Engineer: The target is a DUF6968 domain-containing protein from Acetobacteraceae: MDERADDVFATRTLEVDGVPCFHLRVFKPMPEDDGAYWRCRYVIEGPLTRHSGSQCGIDGMQALLHAIYILGVEAELSEENLTGRLSWDGQSKHFGFPPGDADPGRAEVIRLAQQSQSK

The starting nanobody, numbered sequentially along its chain, is: EVQLAESGGGLVEPGGSLRLSCAASGRSISDLIGGWGRQAPGKQRELVATILPSGKTYYVDSVKGRFTISRDNAKNTVYLQMNSLKPEDTAVYYCNAYDSSRDGPVPWSWGQGTQVTVSS

Modelled complex:
């Protein structure tokens, strides 16, 4: 019984050691509080990463963009990626999510996570 | 837009402990990438701990094992538990969060800061 399969808006599958088993899903953004804001749910299911959550926005577009941003951060900082096993279409330089390279806060978080993993 | 207010700083002897709090308003803390940074006199601000929406945490090497970042979703608050404090931990501590506010071009928000002084 997976009603979320009918509500899934978009997916991405990344490879772990070449096996396509790291799944990211966003769900259709939905209005809440009579349209006062919107919520976009998301799910990450990988061998070492399991998380579901949501993001809010002023409209469906913003909620979706926020959810996609968080998915990108979570994939980048996943154990699968920090141990060098994550790829997208055979490459590991990026996973197709729109971060800003002009987002210095994101860059700092990534540096911190990489330092943690060097041990 | 998220608003952040730090508290819990103070003067402590080497080896002591402090717990910093960062109360968030405007957004649910469970949706945010939370963090703590610090700035010592004459140095650049450095991020020392972060917590993802998934709950994963990361620390700079100099505080790993001594500091713990956590959050309490019911109180909408992020914490930094600081143990085994050293004089080199003396700094103004700022909490931060990913700010996805519609009105802000900057995705990250910082609080006003709280002073931590470690001195005998």

Where does it sit?

Analyst: Mostly on helices. Its CDR2 lies against the target's Glu74, Leu77 and Leu112, CDR1 reaches Gln55, Ile70 and Val73, and CDR3 meets His66 and Tyr69. All structures and binding effects here are computed by a predictive model, not measured. Each round is compared with the template, the best design so far. Mutated residues are the nanobody's, and the partners they touch are the target's.

Engineer: What is your verdict on I33Y/R102A?

Analyst: Very unfavourable; predicted binding falls sharply. Ile33 in CDR1 rests on Ile70 and Val73, while Arg102 in CDR3 only grazes Gln62. Tyrosine may crowd that hydrophobic patch, but the mutant has no reliable pose to inspect.

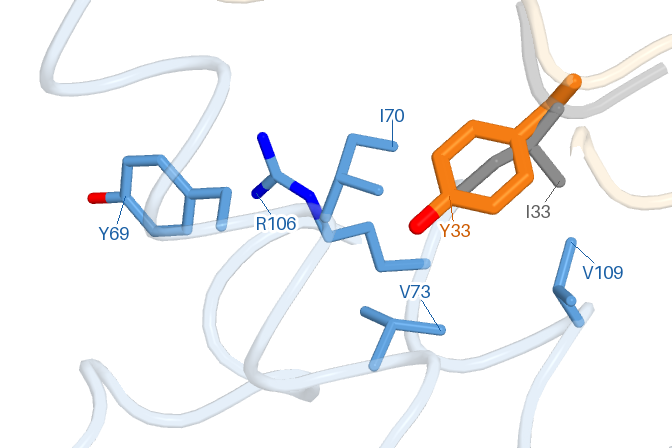
I33Y near the target's Ile70 and Val73, with the old side chain gray, the new orange and target residues blue. Throughout, dashed lines are the polar contacts of just the one model drawn; the text counts only contacts that most of the models share.

Engineer: Assume S54Y/Y58V. Is binding predicted to drop?

Analyst: Yes, steeply. In CDR2, Ser54 hydrogen-bonds to Glu74, and Tyr58 covers Leu77, Leu112, Ala113 and Ser116. The resulting pose is uncertain, so either enlarging the first or shrinking the second could be responsible.

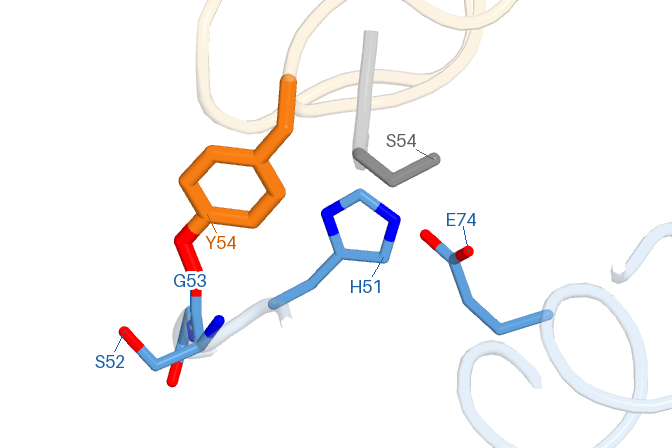
S54Y beside the target's His51 and Glu74.

Engineer: Characterise the effect of I33Y/S100E.

Analyst: Unfavourable: modelled binding suffers. Tyr33 adds Val109, and Glu100 in CDR3 adds a salt bridge to Arg106. However, the nanobody's Leu47 and Trp108 lose hydrogen bonds, which may outweigh those gains.

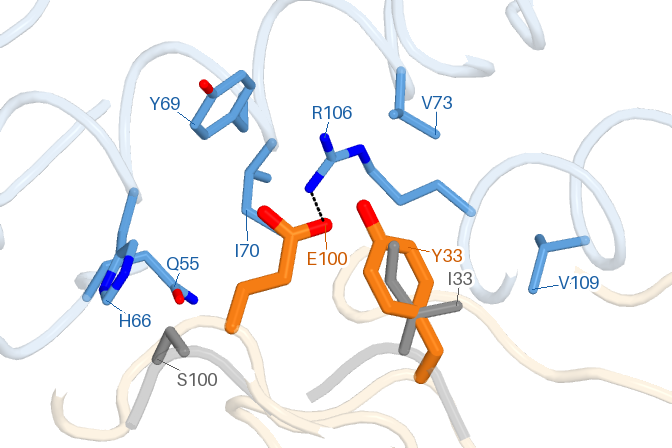
S100E and I33Y among the target's His66, Ile70 and Arg106.

Engineer: Tighter or looser after Y58F/Y98L?

Analyst: Tighter, as predicted, and this becomes the template. Phe58 gives up a hydrogen bond to Leu77's backbone but adds Leu82, fitting a largely hydrophobic patch. In CDR3, position 98 trades Tyr69 for Gly105. The nanobody's Lys56 also gains a salt bridge to Glu79.

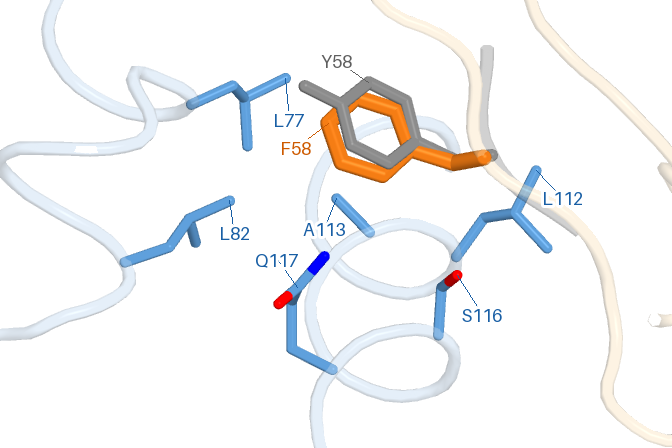
Y58F against the target's Leu77, Leu82 and Leu112.

Engineer: Would P53L/S100T tighten or loosen the grip?

Analyst: Loosen it, in the model. Leu53 in CDR2 keeps proline's contact with Ile70 and adds a backbone bond to Glu74. Thr100 reaches Ile70 but loses serine's hold on His66, a possible cost.

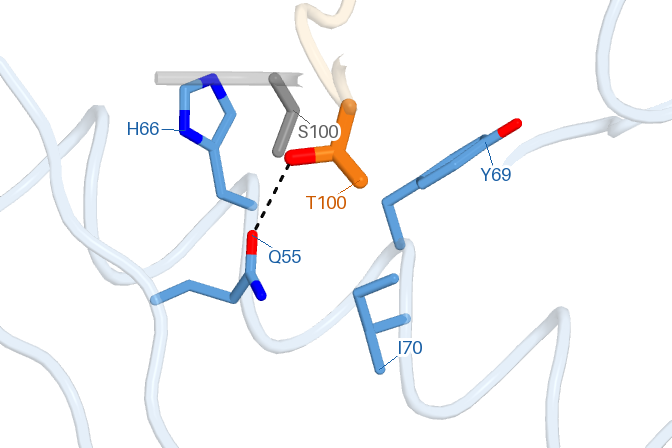
S100T near the target's Gln55, His66 and Ile70.

Engineer: How do you judge D31E/S100G?

Analyst: Favourable; predicted binding rises, giving a new template. Glu31 in CDR1 keeps aspartate's salt bridge to Arg39, and its longer chain also lies against Gln55. Gly100 retains only the backbone bond to His66, so serine's side chain seems dispensable.

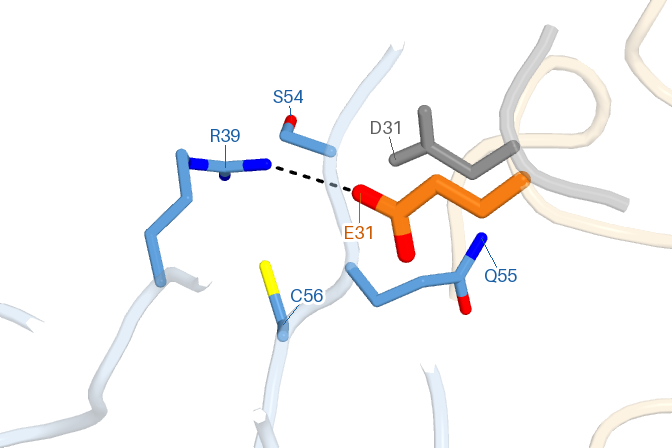
D31E beside the target's Arg39 and Gln55.

Engineer: Suppose F58N/G100S/V106I. Should binding fall?

Analyst: Yes, a large fall is predicted. Small, polar Asn58 keeps only Ala113, abandoning three leucines, which is the likeliest cause. Ser100 swaps the His66 bond for one to Gln55, and CDR3's position 106 remains peripheral.

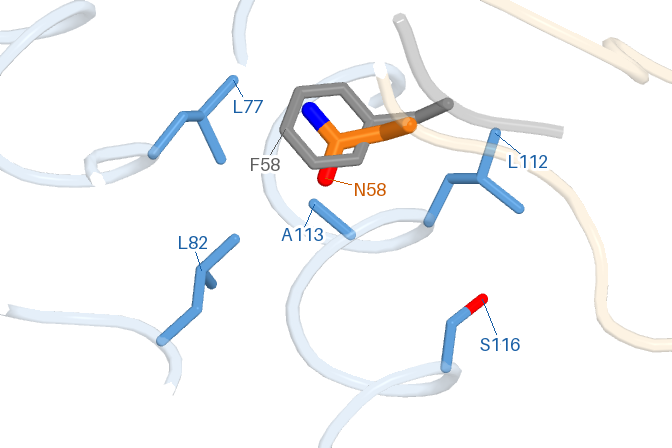
F58N facing the target's Leu77, Leu82 and Leu112.

Engineer: Describe the effect of L52F/F58V.

Analyst: Strongly unfavourable for computed binding. Leu52 in CDR2 normally sits against Glu74 and Leu77. A ring may be too bulky there, and valine too short at 58, but no dependable pose emerges.

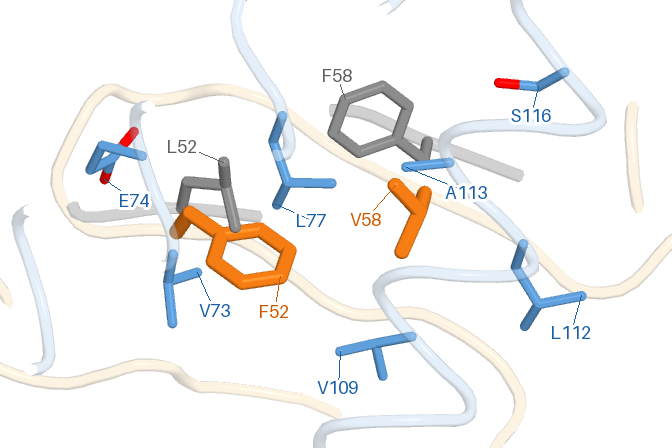
F58V and L52F near the target's Glu74, Leu77 and Leu112.

Engineer: Tighter or looser with L52Y/F58V?

Analyst: Much looser, by prediction. The nanobody shifts: Tyr52 leaves Glu74 and bonds to Asp103, while Val58 moves from the leucines to Gly105, Glu108 and Val109. The nanobody's Asp61 ends up near the target's Glu108, where like charges may repel.

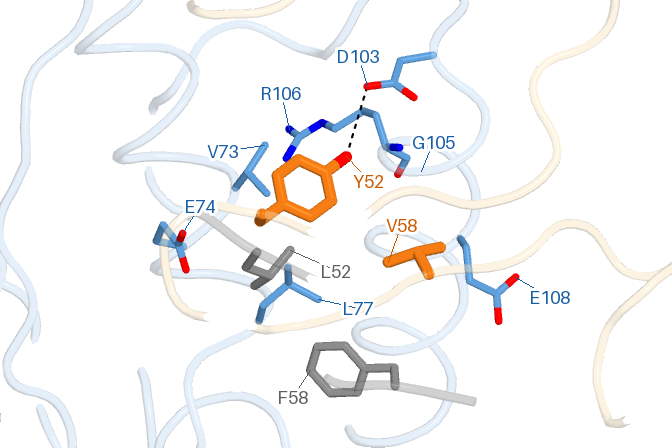
L52Y and F58V with the target's Leu77, Asp103 and Glu108.

Engineer: Would T50S/L52I tighten or loosen the hold?

Analyst: Neither, the model suggests. Ile52 keeps leucine's partners, Glu74 and Leu77. Ser50 in CDR2 only brushes Leu112, where threonine packs, apparently at little cost. The template stays.

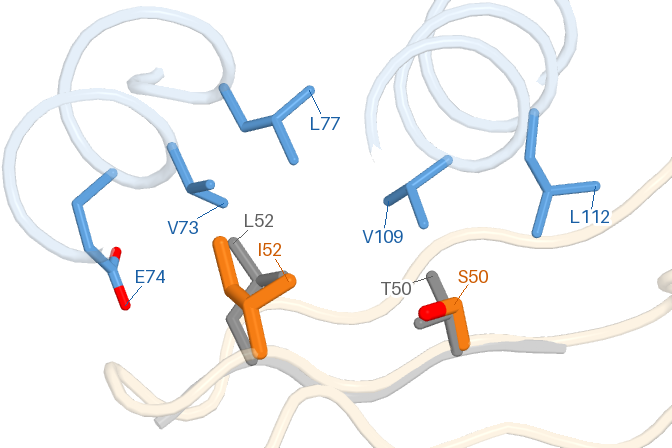
L52I and T50S near the target's Glu74, Leu77 and Leu112.

Engineer: Your verdict on L52V/G100F/P105S?

Analyst: Favourable; predicted binding goes up, and all three enter the template. Phe100 replaces glycine's backbone bond with a ring against His66, Tyr69 and Ile70. Covering that surface plausibly drives the gain, though it isn't isolated. Val52 keeps only Glu74, and CDR3's position 105 has no stable partner before or after.

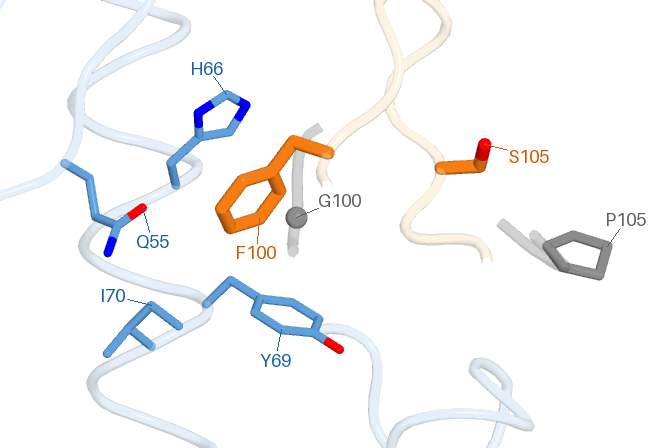
G100F and P105S, with the old binder overlaid on the new pose, and the target's His66, Tyr69 and Ile70.

Engineer: Assume E31D/G34L/F100P. Is a drop expected?

Analyst: Yes, a drop is predicted. Pro100 keeps phenylalanine's partners, but shorter Asp31 loses the Arg39 salt bridge, and the nanobody's Lys56 loses its bridge to Glu79. Those losses may explain it. Position 34 in CDR1 makes no lasting contact either way.

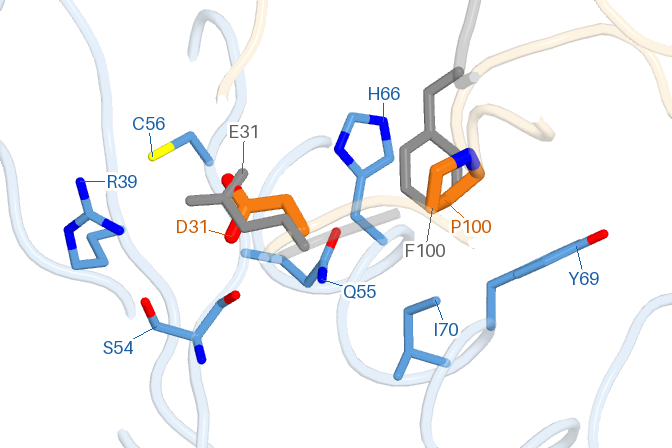
F100P and E31D with the target's Arg39, His66 and Tyr69.

Engineer: Characterise T50N/S54L/F58S.

Analyst: Very unfavourable: modelled binding suffers badly. The mutations alter Thr50's contact with Val109, remove the hydroxyl that bonds to Glu74, and strip the ring from the leucine patch. Without a trustworthy pose, I can't apportion blame.

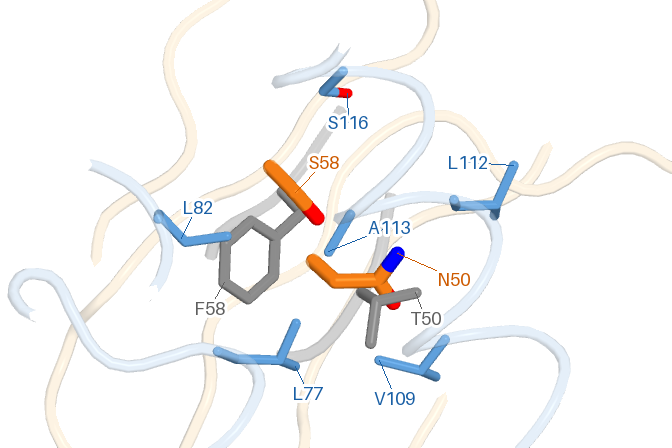
F58S and T50N near the target's Leu77, Val109 and Leu112.

Engineer: Tighter or looser after F58L/S101R?

Analyst: Neither, really, in the prediction, so the template stands. Leu58 loses Leu82 and Ser116 but keeps Leu77, Leu112 and Ala113, suggesting that a sizeable hydrophobe suffices. Position 101 in CDR3 stays unengaged.

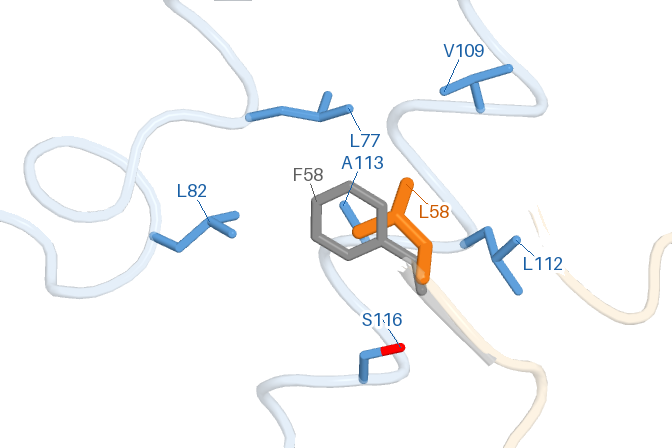
F58L against the target's Leu77, Leu112 and Ala113.

Engineer: Would E31S/F100D strengthen or weaken the grip?

Analyst: Weaken it greatly, as modelled. Ser31 keeps the backbone bond to Gln55 but has no charge for Arg39. Asp100 merely skims His66, losing Tyr69 and Ile70. Both losses probably matter.

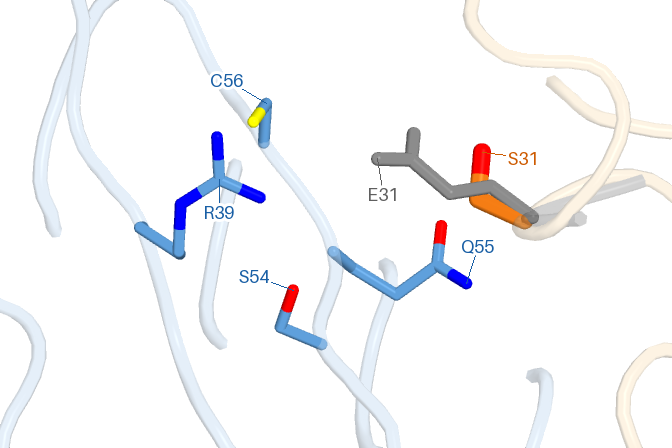
E31S beside the target's Arg39 and Gln55.

Engineer: How would you rate E31T/S54N?

Analyst: Very unfavourable; predicted binding plunges. Thr31 also forfeits the Arg39 bridge. The nanobody's Asn54 keeps His51 and the backbone bond to Glu74, but loses serine's side-chain bond. Two well-matched polar pairings disappear together.

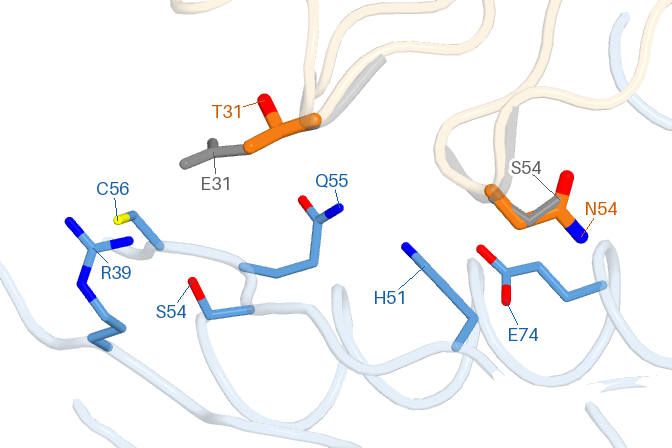
E31T and S54N with the target's Arg39, His51 and Glu74.

Engineer: Suppose F58Y/L98Y. Is binding predicted to decline?

Analyst: Yes, markedly. Tyr58 regains the bond to Leu77's backbone but loses Leu82. Tyr98 leaves Gly105 for Asp103 and Arg106. Meanwhile the nanobody's Ile33 loses Ile70 and its Lys56 loses Glu79, suggesting a disturbed fit.

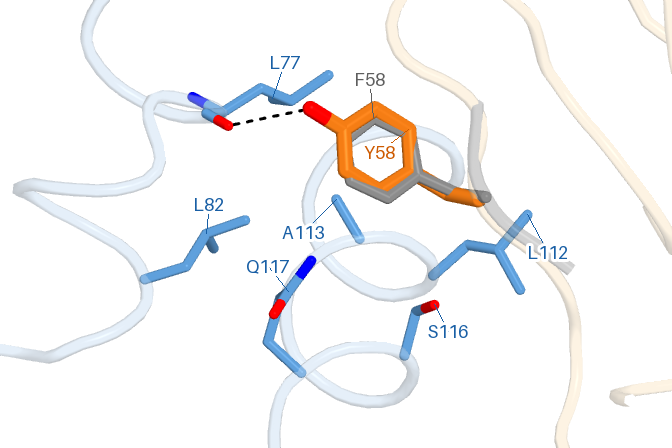
F58Y near the target's Leu77, Leu82 and Gln117.

Engineer: What effect does R27Y/F58Y have?

Analyst: Neutral: computed binding is about level, and the template stays. Position 27 in CDR1 loses only a glancing contact with Gln55. Tyr58 behaves as before, and the Glu79 bridge again disappears. That points to L98Y as the previous round's main liability.

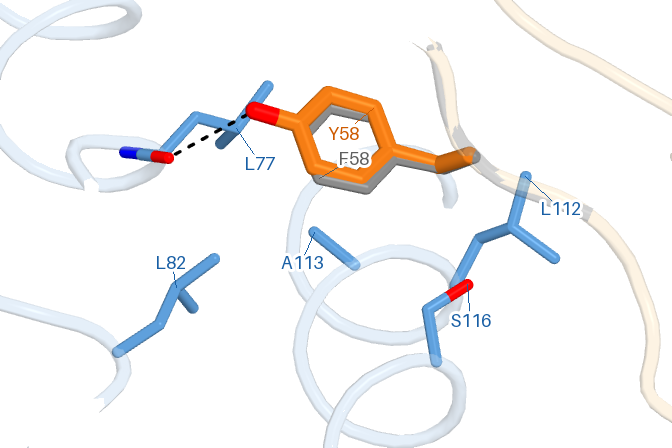
F58Y beside the target's Leu77, Leu112 and Ser116.

Engineer: Tighter or looser after I33V/K56P/F100Y?

Analyst: Far looser, by prediction. Tyr100 adds hydrogen bonds to Asp103 and Arg106, but shorter Val33 loses Ile70 and Val73. Pro56 in CDR2 gives up Ser78, the Glu79 bridge and most contact with Leu77. The lost packing seems to outweigh the new bonds.

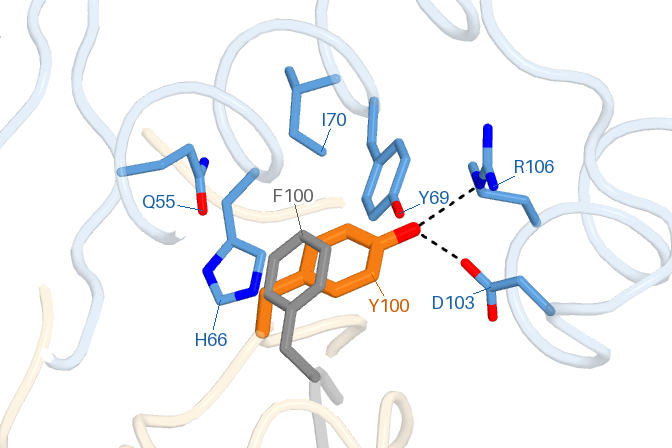
F100Y among the target's His66, Tyr69, Asp103 and Arg106.

Engineer: Which design comes out best overall?

Analyst: The template from the L52V/G100F/P105S round. It carries D31E/L52V/Y58F/Y98L/S100F/P105S relative to the start, with much better predicted binding and a confidently modelled interface: EVQLAESGGGLVEPGGSLRLSCAASGRSISELIGGWGRQAPGKQRELVATIVPSGKTFYVDSVKGRFTISRDNAKNTVYLQMNSLKPEDTAVYYCNALDFSRDGSVPWSWGQGTQVTVSS

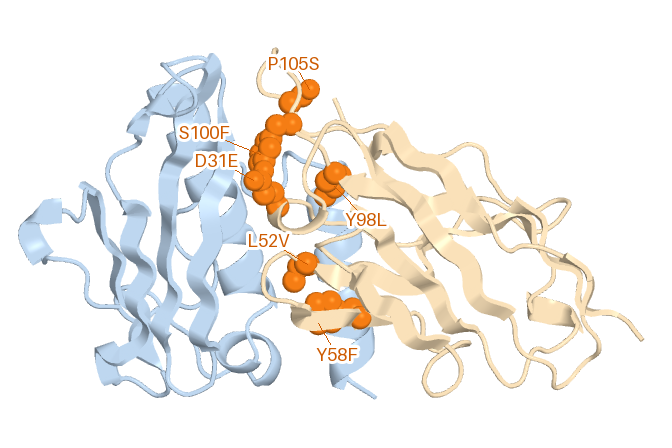
The final complex, with the target pale blue, the binder pale orange and side chains differing from the start as orange spheres.

Engineer: So what does this target want?

Analyst: The predictions favour hydrophobic coverage of its helices. That means phenylalanine, or else leucine or tyrosine, at nanobody position 58 against the target's Leu77 and Leu112; phenylalanine at 100 over His66, Tyr69 and Ile70; and isoleucine at 33 on Ile70 and Val73. Aliphatic side chains suit 52 and 98.

Around that core, they favour the nanobody's Glu31 pairing with the target's Arg39, and its Ser54 bonding to Glu74. Its Lys56 meets Glu79, though that bridge can be lost without evident cost.

They disfavour small residues at 58, aromatics at 33, 52 and 98, acids at 100, and losing the charge at 31 or the serine at 54. Because mutations come in groups, these preferences are inferences.